Mutational analysis of a nanobody designed against an Hpt domain

The target was an Hpt domain-containing protein from a Chitinophagaceae bacterium.

Target sequence: MSEDLIDYSFLEELSGGAPQYKYDILGIFLDTMNEGLHNLANHITSDDFEAIEKQAHALKSPSGIVKVKGMHEIFQKIEHLGRERTGKEEIMQLFAEVQSTYQAAKPILEEERAKNEKLLDKEE

Starting nanobody, numbered sequentially along the chain: QVQLQESGGGLVQPGGSLRLSCIASGRTSSILATGWFRQVPGKERTFVSGILFLGGKIYYVNSVKGRFTISRDRAKNTVYLQMNSLKPEDTAVYYCAAATADESELYWGQGTQVTVSS

This is the structural model for those sequences.
């Protein structure tokens, strides 16, 4: 169930399973999503298509490393629509979908990060 | 697209040193992390060291800490692995790998052989 939502395979390969590396990447992902989704919502409310494009672009990159189902593709679509200065109703639907997905993934990612923190406490 | 080329491998006695280089070309501005992996024949590639460009943090597998140093020359698009106090168990093909903003898979170089033998 949670494995279907989050694919850790790229994170594991990149980090070699190193707990400090995984801890840091997961932290960056969570911080970026928490701040970035808040900002994106504000930009959508303000009809600021340039800011929508820029914010979606910034969220897309970490979504390629920590692969939460569908998030990278949704940010790419929002970025495109922001660049074209069109499709606010579609942007709102895509945002609702990505927000729901992230809220489901967030506690799972936080738990994974905490596991890696505990492994750091046990390092020789 | 990113292309990686390793160099600097060779034959060295135990206790010796080598410096590996990984030169990146192509869309190098999209690189988010670069690292070194190594592979002994018949086994999977394993992580050695990495640089996460977001935040600039550096990572090592425990078996090489204190002996290996990873560094980056941003102007030359080159990442180095300084390998000191080499041991026979460090013998492997060393690969450079890069994670990019645009792809969910690592880019790999072709590898450079490091042989530590008396």
């Amino acid at each position: 169930m949670s494995e279907d939502l989050i694919d850790y395979s790229f994170l594991e390969e990149l980090s070699g399973g190193a707990p400090q590396y995984k801890y840091d990447i997961l932290g960056i992902f969570l911080d970026t999503m928490n701040e970035g989704l808040h900002n994106l919502a504000n930009h959508i409310t303000s009809d600021d298509f340039e800011a929508i494009e820029k914010q979606a672009h910034a969220l897309k990159s970490p979504s390629g490393i920590v692969k939460v189902k569908g998030m990278h593709e949704i940010f790419q679509k929002i970025e495109h629509l922001g660049r074209e200065r069109t499709g606010k109703e579609e942007i709102m639907q895509l945002f609702a979908e990505v927000q729901s997905t992230y809220q489901a993934a967030k506690p799972i990612l936080e738990e994974e990060r905490a596991k890696n923190e505990k492994l750091l406490d046990k390092e020789e | 697209q990113v292309q990686l080329q390793e160099s600097g491998g060779g034959l060295v006695q135990p206790g010796g040193s080598l410096r590996l280089s990984c030169i990146a070309s192509g869309r190098t501005s999209s690189i988010l992390a670069t690292g070194w992996f190594r592979q002994v024949p018949g086994k999977e590639r394993t992580f050695v060291s990495g640089i996460l460009f977001l935040g600039g943090k550096i990572y090592y597998v425990n078996s090489v800490k204190g002996r290996f140093t990873i560094s980056r020359d941003r102007a030359k698009n080159t990442v180095y692995l300084q390998m000191n106090s080499l041991k026979p168990e460090d013998t492997a093909v060393y690969y450079c790998a890069a994670a990019t903003a645009d792809e969910s898979e690592l880019y790999w170089g072709q590898g450079t052989q490091v042989t530590v033998s008396s």

All structures and binding effects described here were predicted by computation rather than measured in the laboratory.

1. The first step introduced Y59F and S104N into the starting nanobody, the initial reference. In CDR2, Tyr59 lay against target Gln20, Tyr21 and Asp24 and hydrogen-bonded to Asp24, while Ser104 in CDR3 touched target Lys67. Our calculations indicated that the pair strongly disfavored complex formation, and no reliable binding arrangement emerged. Phenylalanine lacks the hydroxyl needed for that hydrogen bond, but either mutation could have been responsible.

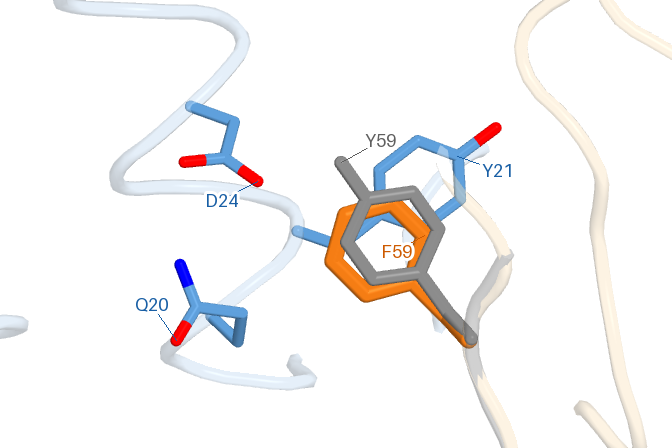
Y59F overlaid on the reference pose near target Gln20, Tyr21 and Asp24, with the old side chain in gray, the new in orange and target residues in blue. In every panel, a dashed line is a polar contact in that particular model; the text goes by what most predictions agree on, which may be fewer bonds.

2. L32W replaced a CDR1 leucine resting on target Ile65, and Y59R replaced the tyrosine beside target Gln20, Tyr21 and Asp24. The predicted change in binding was a large decrease, and the complex could not be modelled with confidence. Arginine might in principle pair with Asp24, but losing the tyrosine ring or adding tryptophan's bulk may have mattered more.

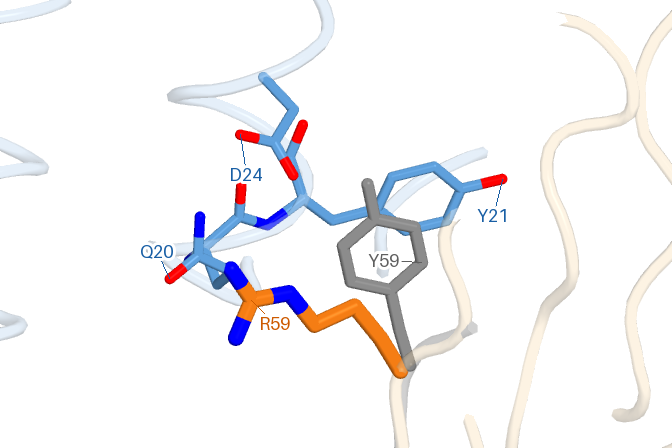
Y59R overlaid on the reference pose near target Gln20, Tyr21 and Asp24.

3. S104T and L106M altered two CDR3 residues: Ser104, next to target Lys67, and Leu106, which lay across target Phe10, Glu13 and Leu14. Under this variant, the predicted interaction was essentially unaffected, and the reference stood. Thr104 bonded through its backbone to Lys67 and touched target His72. Met106 kept Phe10 and Leu14, while the nanobody's Phe37 picked up Glu13. Methionine probably preserved enough of leucine's hydrophobic character.

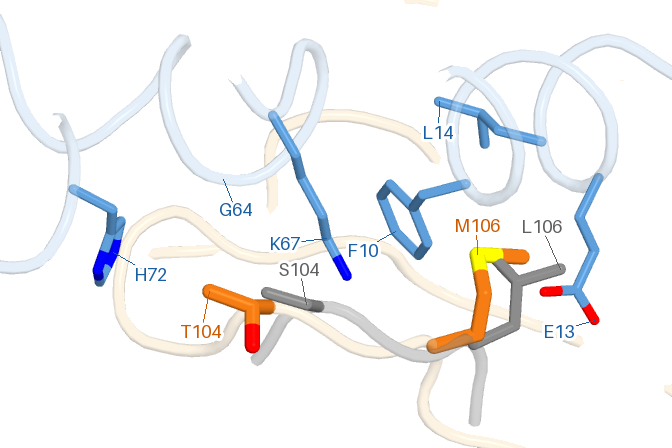
L106M and S104T with target Phe10, Glu13, Leu14, Gly64, Lys67 and His72.

4. E105R reversed the charge of a CDR3 residue that only grazed target Phe10. Calculations indicated that it favored complex formation, and the variant became the reference. Arg105 was equally peripheral, but neighboring Ser104 gained a hydrogen bond to the backbone of target Gly64. The benefit may have come indirectly, through loop shape or overall charge.

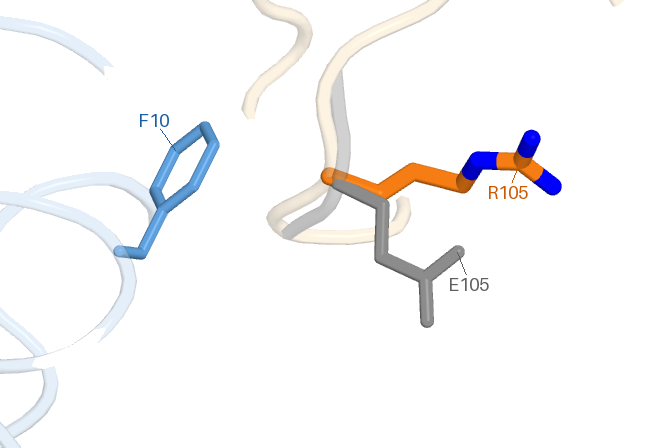
E105R beside target Phe10.

5. K57V removed a CDR2 lysine that formed a salt bridge with target Asp24, and L106D replaced the leucine covering target Phe10, Glu13 and Leu14. Predicted binding fell sharply, with no dependable placement of the nanobody. Both mutations were plausible causes: valine cannot form a salt bridge, and aspartate would bring negative charge to two hydrophobic residues and a glutamate.

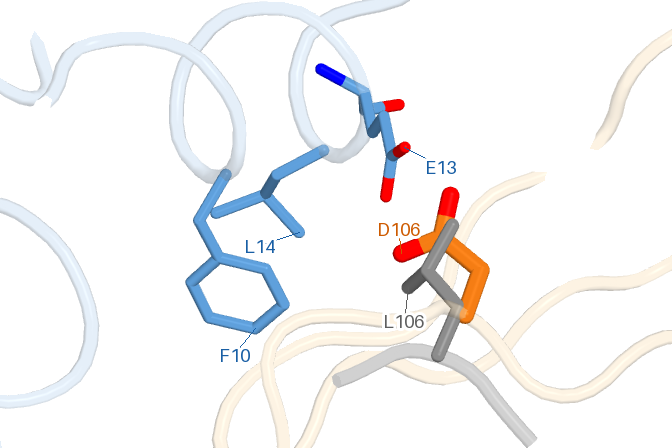
L106D with target Phe10, Glu13 and Leu14.

6. Y59N shortened the residue contacting target Gln20, Tyr21 and Asp24, and R105K exchanged the arginine at the edge of target Phe10. In this variant the predicted interaction was heavily disfavored, and the binding geometry was uncertain. Because R105K preserved the charge at a marginal position, loss of the tyrosine seemed the likelier cause, although it was not isolated.

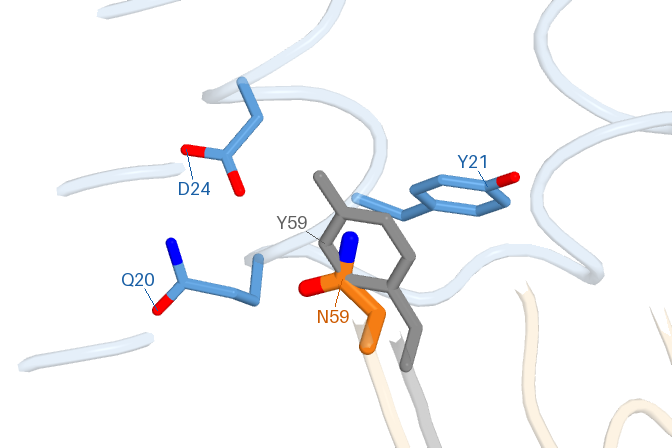
Y59N with target Gln20, Tyr21 and Asp24.

7. T100D and A101S changed adjacent CDR3 residues, of which Thr100 brushed target Phe10 and Ala101 touched target Ser61. The calculations showed more favorable complex formation, and both mutations entered the reference. Asp100 remained marginal, while Ser101 kept Ser61 and gained a hydrogen bond from its own backbone to target His72. In CDR2, Leu54 now reached target Ile28. The nanobody may have settled more closely, though neither mutation could be credited alone.

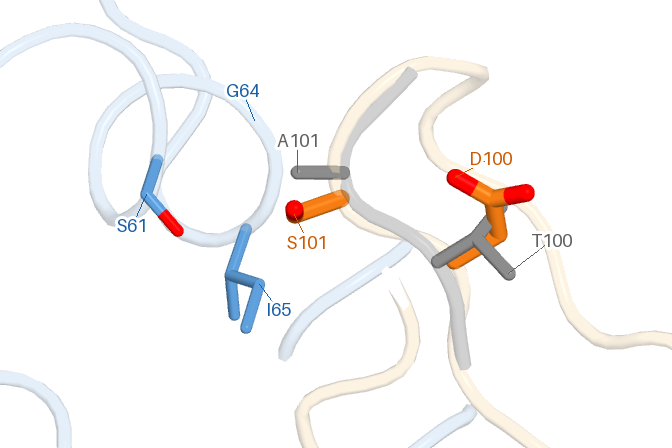
A101S and T100D with target Ser61, Gly64 and Ile65.

8. L106S put a small polar residue in place of the leucine on target Phe10, Glu13 and Leu14. The computed effect on binding was a decrease. Ser106 hydrogen-bonded to Glu13 but gave up the leucine's packing, and the nanobody's Ala99 gained contact with Phe10. The new bond apparently did not repay the lost hydrophobic cover, consistent with the earlier tolerance of methionine.

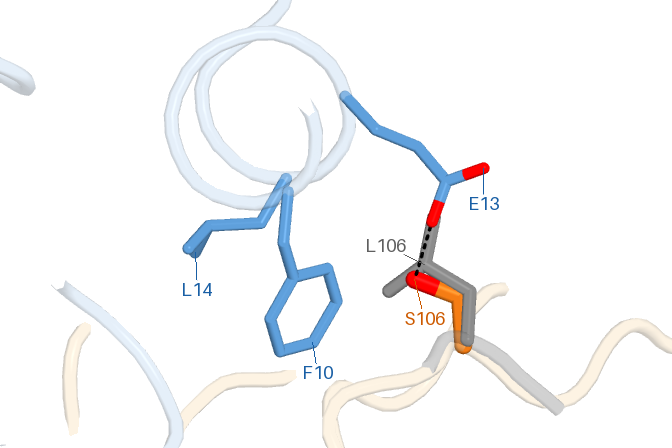
L106S with target Phe10, Glu13 and Leu14.

9. S101V replaced the serine that touched target Ser61 and bonded through its backbone to target His72. With valine, the predicted interaction was little changed, and the reference was retained. Val101 kept the backbone bond and shifted onto target Gly64 and Ile65, while the nanobody's Leu32 lost Ile65. Contacts seemed to have been traded rather than added.

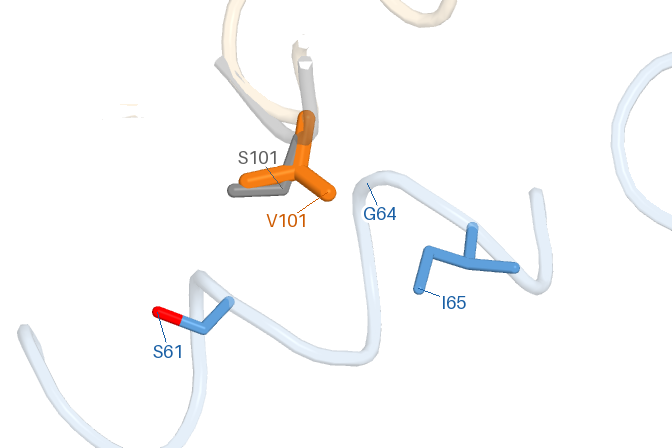
S101V with target Ser61, Gly64 and Ile65.

10. A99S added a hydroxyl to a CDR3 alanine resting on target Leu14. Our calculations indicated that this strongly disfavored complex formation. Ser99 touched target Phe10 instead of Leu14. A hydroxyl in these hydrophobic surroundings may have shed water without finding a bonding partner, although the contact change alone hardly explained so large an effect.

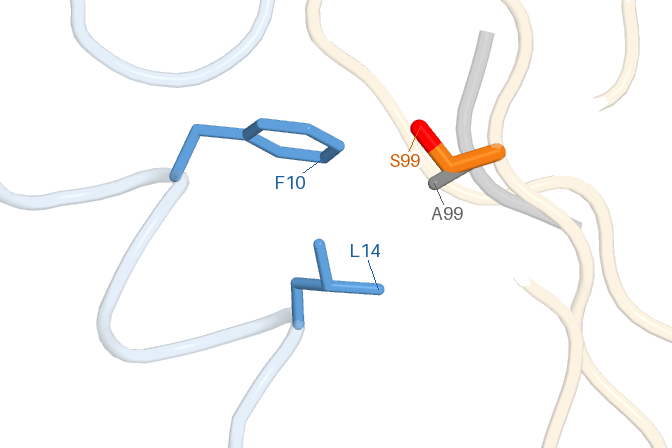
A99S with target Phe10 and Leu14.

11. S101Y and S104M enlarged two serines. Ser101 contacted target Ser61 and His72, while Ser104 bonded to the backbone of target Gly64 and touched Lys67. Predicted binding showed no appreciable change, and neither mutation was kept. Both hydrogen bonds disappeared, but Tyr101 lay against target Lys60, Ser61 and Gly64, and Met104 against Gly64, Lys67 and His72. Broader packing may have offset the lost bonds.

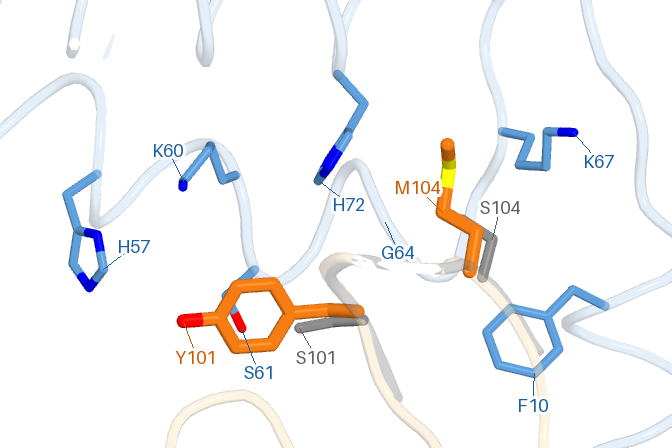
S101Y and S104M with target Phe10, His57, Lys60, Ser61, Gly64, Lys67 and His72.

12. S101T added a methyl group to the serine beside target Ser61 and His72. Under this variant, the modelled interaction was about as favorable as before, and serine was retained. Thr101 preserved both contacts and also reached target Gly64 and Ile65. As with valine, a small branched residue appeared to fit without conferring an advantage.

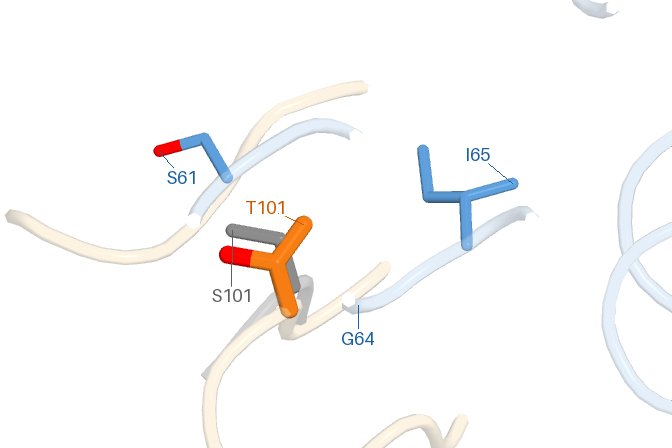
S101T with target Ser61, Gly64 and Ile65.

13. S101L changed the same serine, at target Ser61 and His72, while D102N neutralized a CDR3 aspartate in faint contact with target Lys60 and His72. Calculations indicated that the pair greatly disfavored complex formation. Leu101 kept Ser61 but lost the backbone bond, Asn102 made no persistent contact, and the nanobody's Leu52 lost target Ile25. Size alone was an unlikely cause, since tyrosine had been accommodated at position 101. Leucine's shape or the loss of negative charge near Lys60 may have contributed.

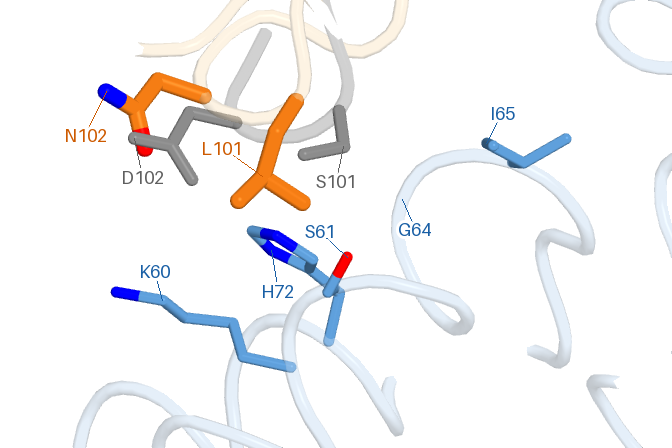
S101L and D102N with target Lys60, Ser61, Gly64, Ile65 and His72.

14. L32Y replaced the CDR1 leucine on target Ser61 and Ile65, and L54V shortened the CDR2 leucine on target Ile28. The predicted change in binding was an increase, and this variant became the reference. Tyr32 retained Ile65 but not Ser61, and Val54 stayed on Ile28. Both may have fitted the isoleucines more closely, but the contacts did not explain the gain or apportion it.

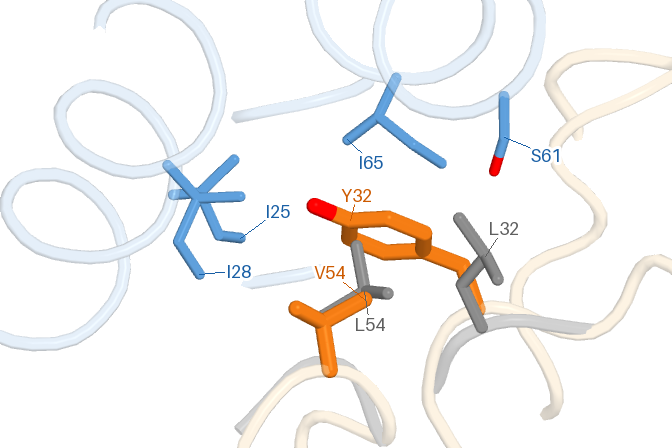
L32Y and L54V with target Ile25, Ile28, Ser61 and Ile65.

15. G50S and L52Y enlarged two CDR2 residues. Gly50 was only just in contact with target Tyr21, whereas Leu52 nestled against target Tyr21, Ile25 and Ile28. Here the predicted interaction was strongly disfavored, and no convincing complex was obtained. Either added side-chain volume could have crowded this hydrophobic patch.

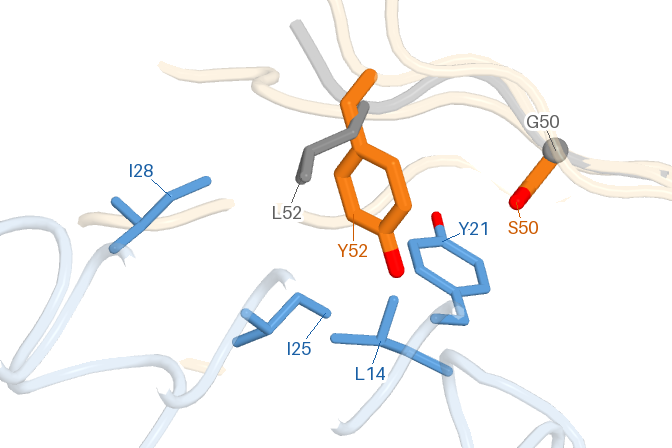
L52Y and G50S overlaid on the reference pose near target Leu14, Tyr21, Ile25 and Ile28.

16. Y59W alone replaced the tyrosine that lay against target Gln20, Tyr21 and Asp24 and hydrogen-bonded to Asp24. Our calculations indicated that it greatly disfavored complex formation. Yet Trp59 preserved all these contacts and added a hydrogen bond to the Gln20 backbone. Elsewhere in the nanobody, Tyr32 gained target Pro62 and framework Phe47 lost target Gly16. The contacts did not account for the decline, though all the variants at position 59 were consistent with a need for tyrosine's particular shape and hydroxyl.

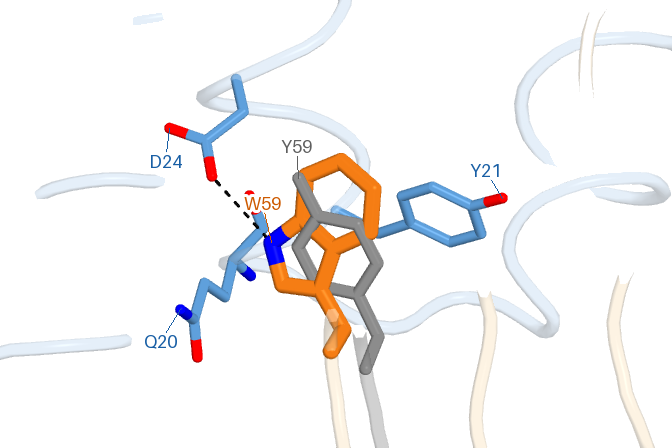
Y59W with target Gln20, Tyr21 and Asp24.

17. K57R exchanged the lysine paired with target Asp24, and S104T altered the serine that touched target Phe10 and Lys67 and bonded to the Gly64 backbone. The computed result was a large decrease in binding. Arg57 kept the salt bridge, while Thr104 touched Gly64 and Lys67 without the hydrogen bond. The nanobody's Leu52, Ala99 and Ser101 lost target Ile25, Leu14 and Ile65, respectively, suggesting a wider shift. S104T had been tolerated alongside L106M, so K57R or the altered background may have been responsible.

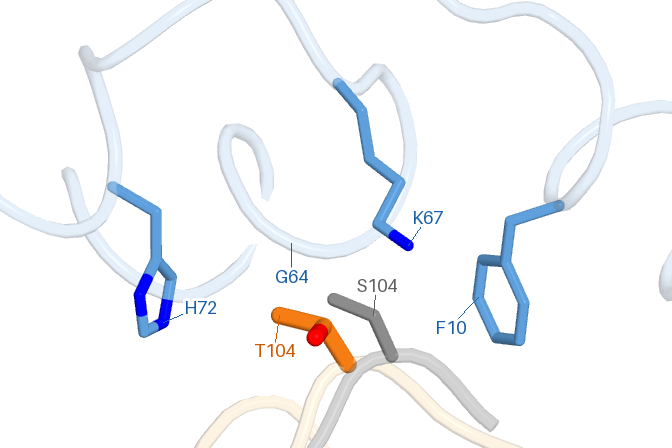
S104T with target Phe10, Gly64, Lys67 and His72.

The best design was the reference established at step 14, carrying L32Y, L54V, T100D, A101S and E105R. Its interface was modelled with confidence, and its predicted binding was far better than that of the starting nanobody.

Final sequence: QVQLQESGGGLVQPGGSLRLSCIASGRTSSIYATGWFRQVPGKERTFVSGILFVGGKIYYVNSVKGRFTISRDRAKNTVYLQMNSLKPEDTAVYYCAAADSDESRLYWGQGTQVTVSS

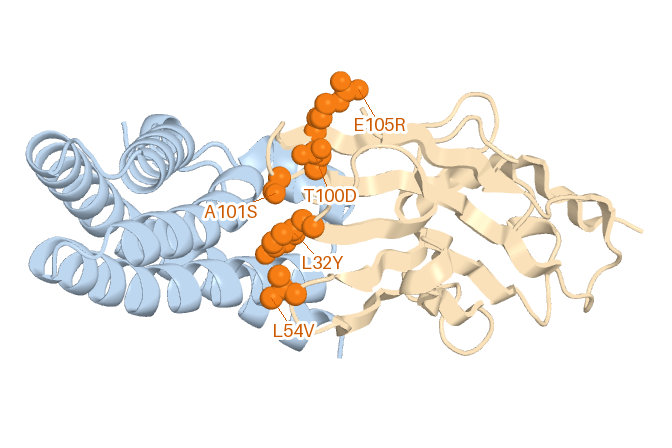
The final complex, with the target in pale blue, the nanobody in pale orange and side chains differing from the start as orange spheres.

The predictions favored nonpolar cover for the target's Phe10 and Leu14, supplied by a small alanine at nanobody position 99 and leucine, or possibly methionine, at 106. Serine was detrimental at either position. Around target Tyr21 and Asp24, they favored Tyr59 for packing and hydrogen bonding and Lys57 for the salt bridge, with framework Phe47 covering target Ser15, Gly16 and Tyr21. Compact aliphatic residues, Leu52 and Val54, suited the patch extending to target Ile25 and Ile28.

Along the target stretch from Ser61 to Lys67, the preferred nanobody placed Tyr32 on Ile65, with Ser101 hydrogen-bonded to Ser61 and Ser104 to the Gly64 backbone. Position 101 also accepted valine or threonine, and arginine was favored over glutamate at the peripheral position 105. The predictions argued against replacing Tyr59 and, on the weaker evidence of paired mutations, against changing Lys57 or Asp102 or enlarging positions 50 and 52. They did not favor adding a hydrogen bond at the expense of hydrophobic packing.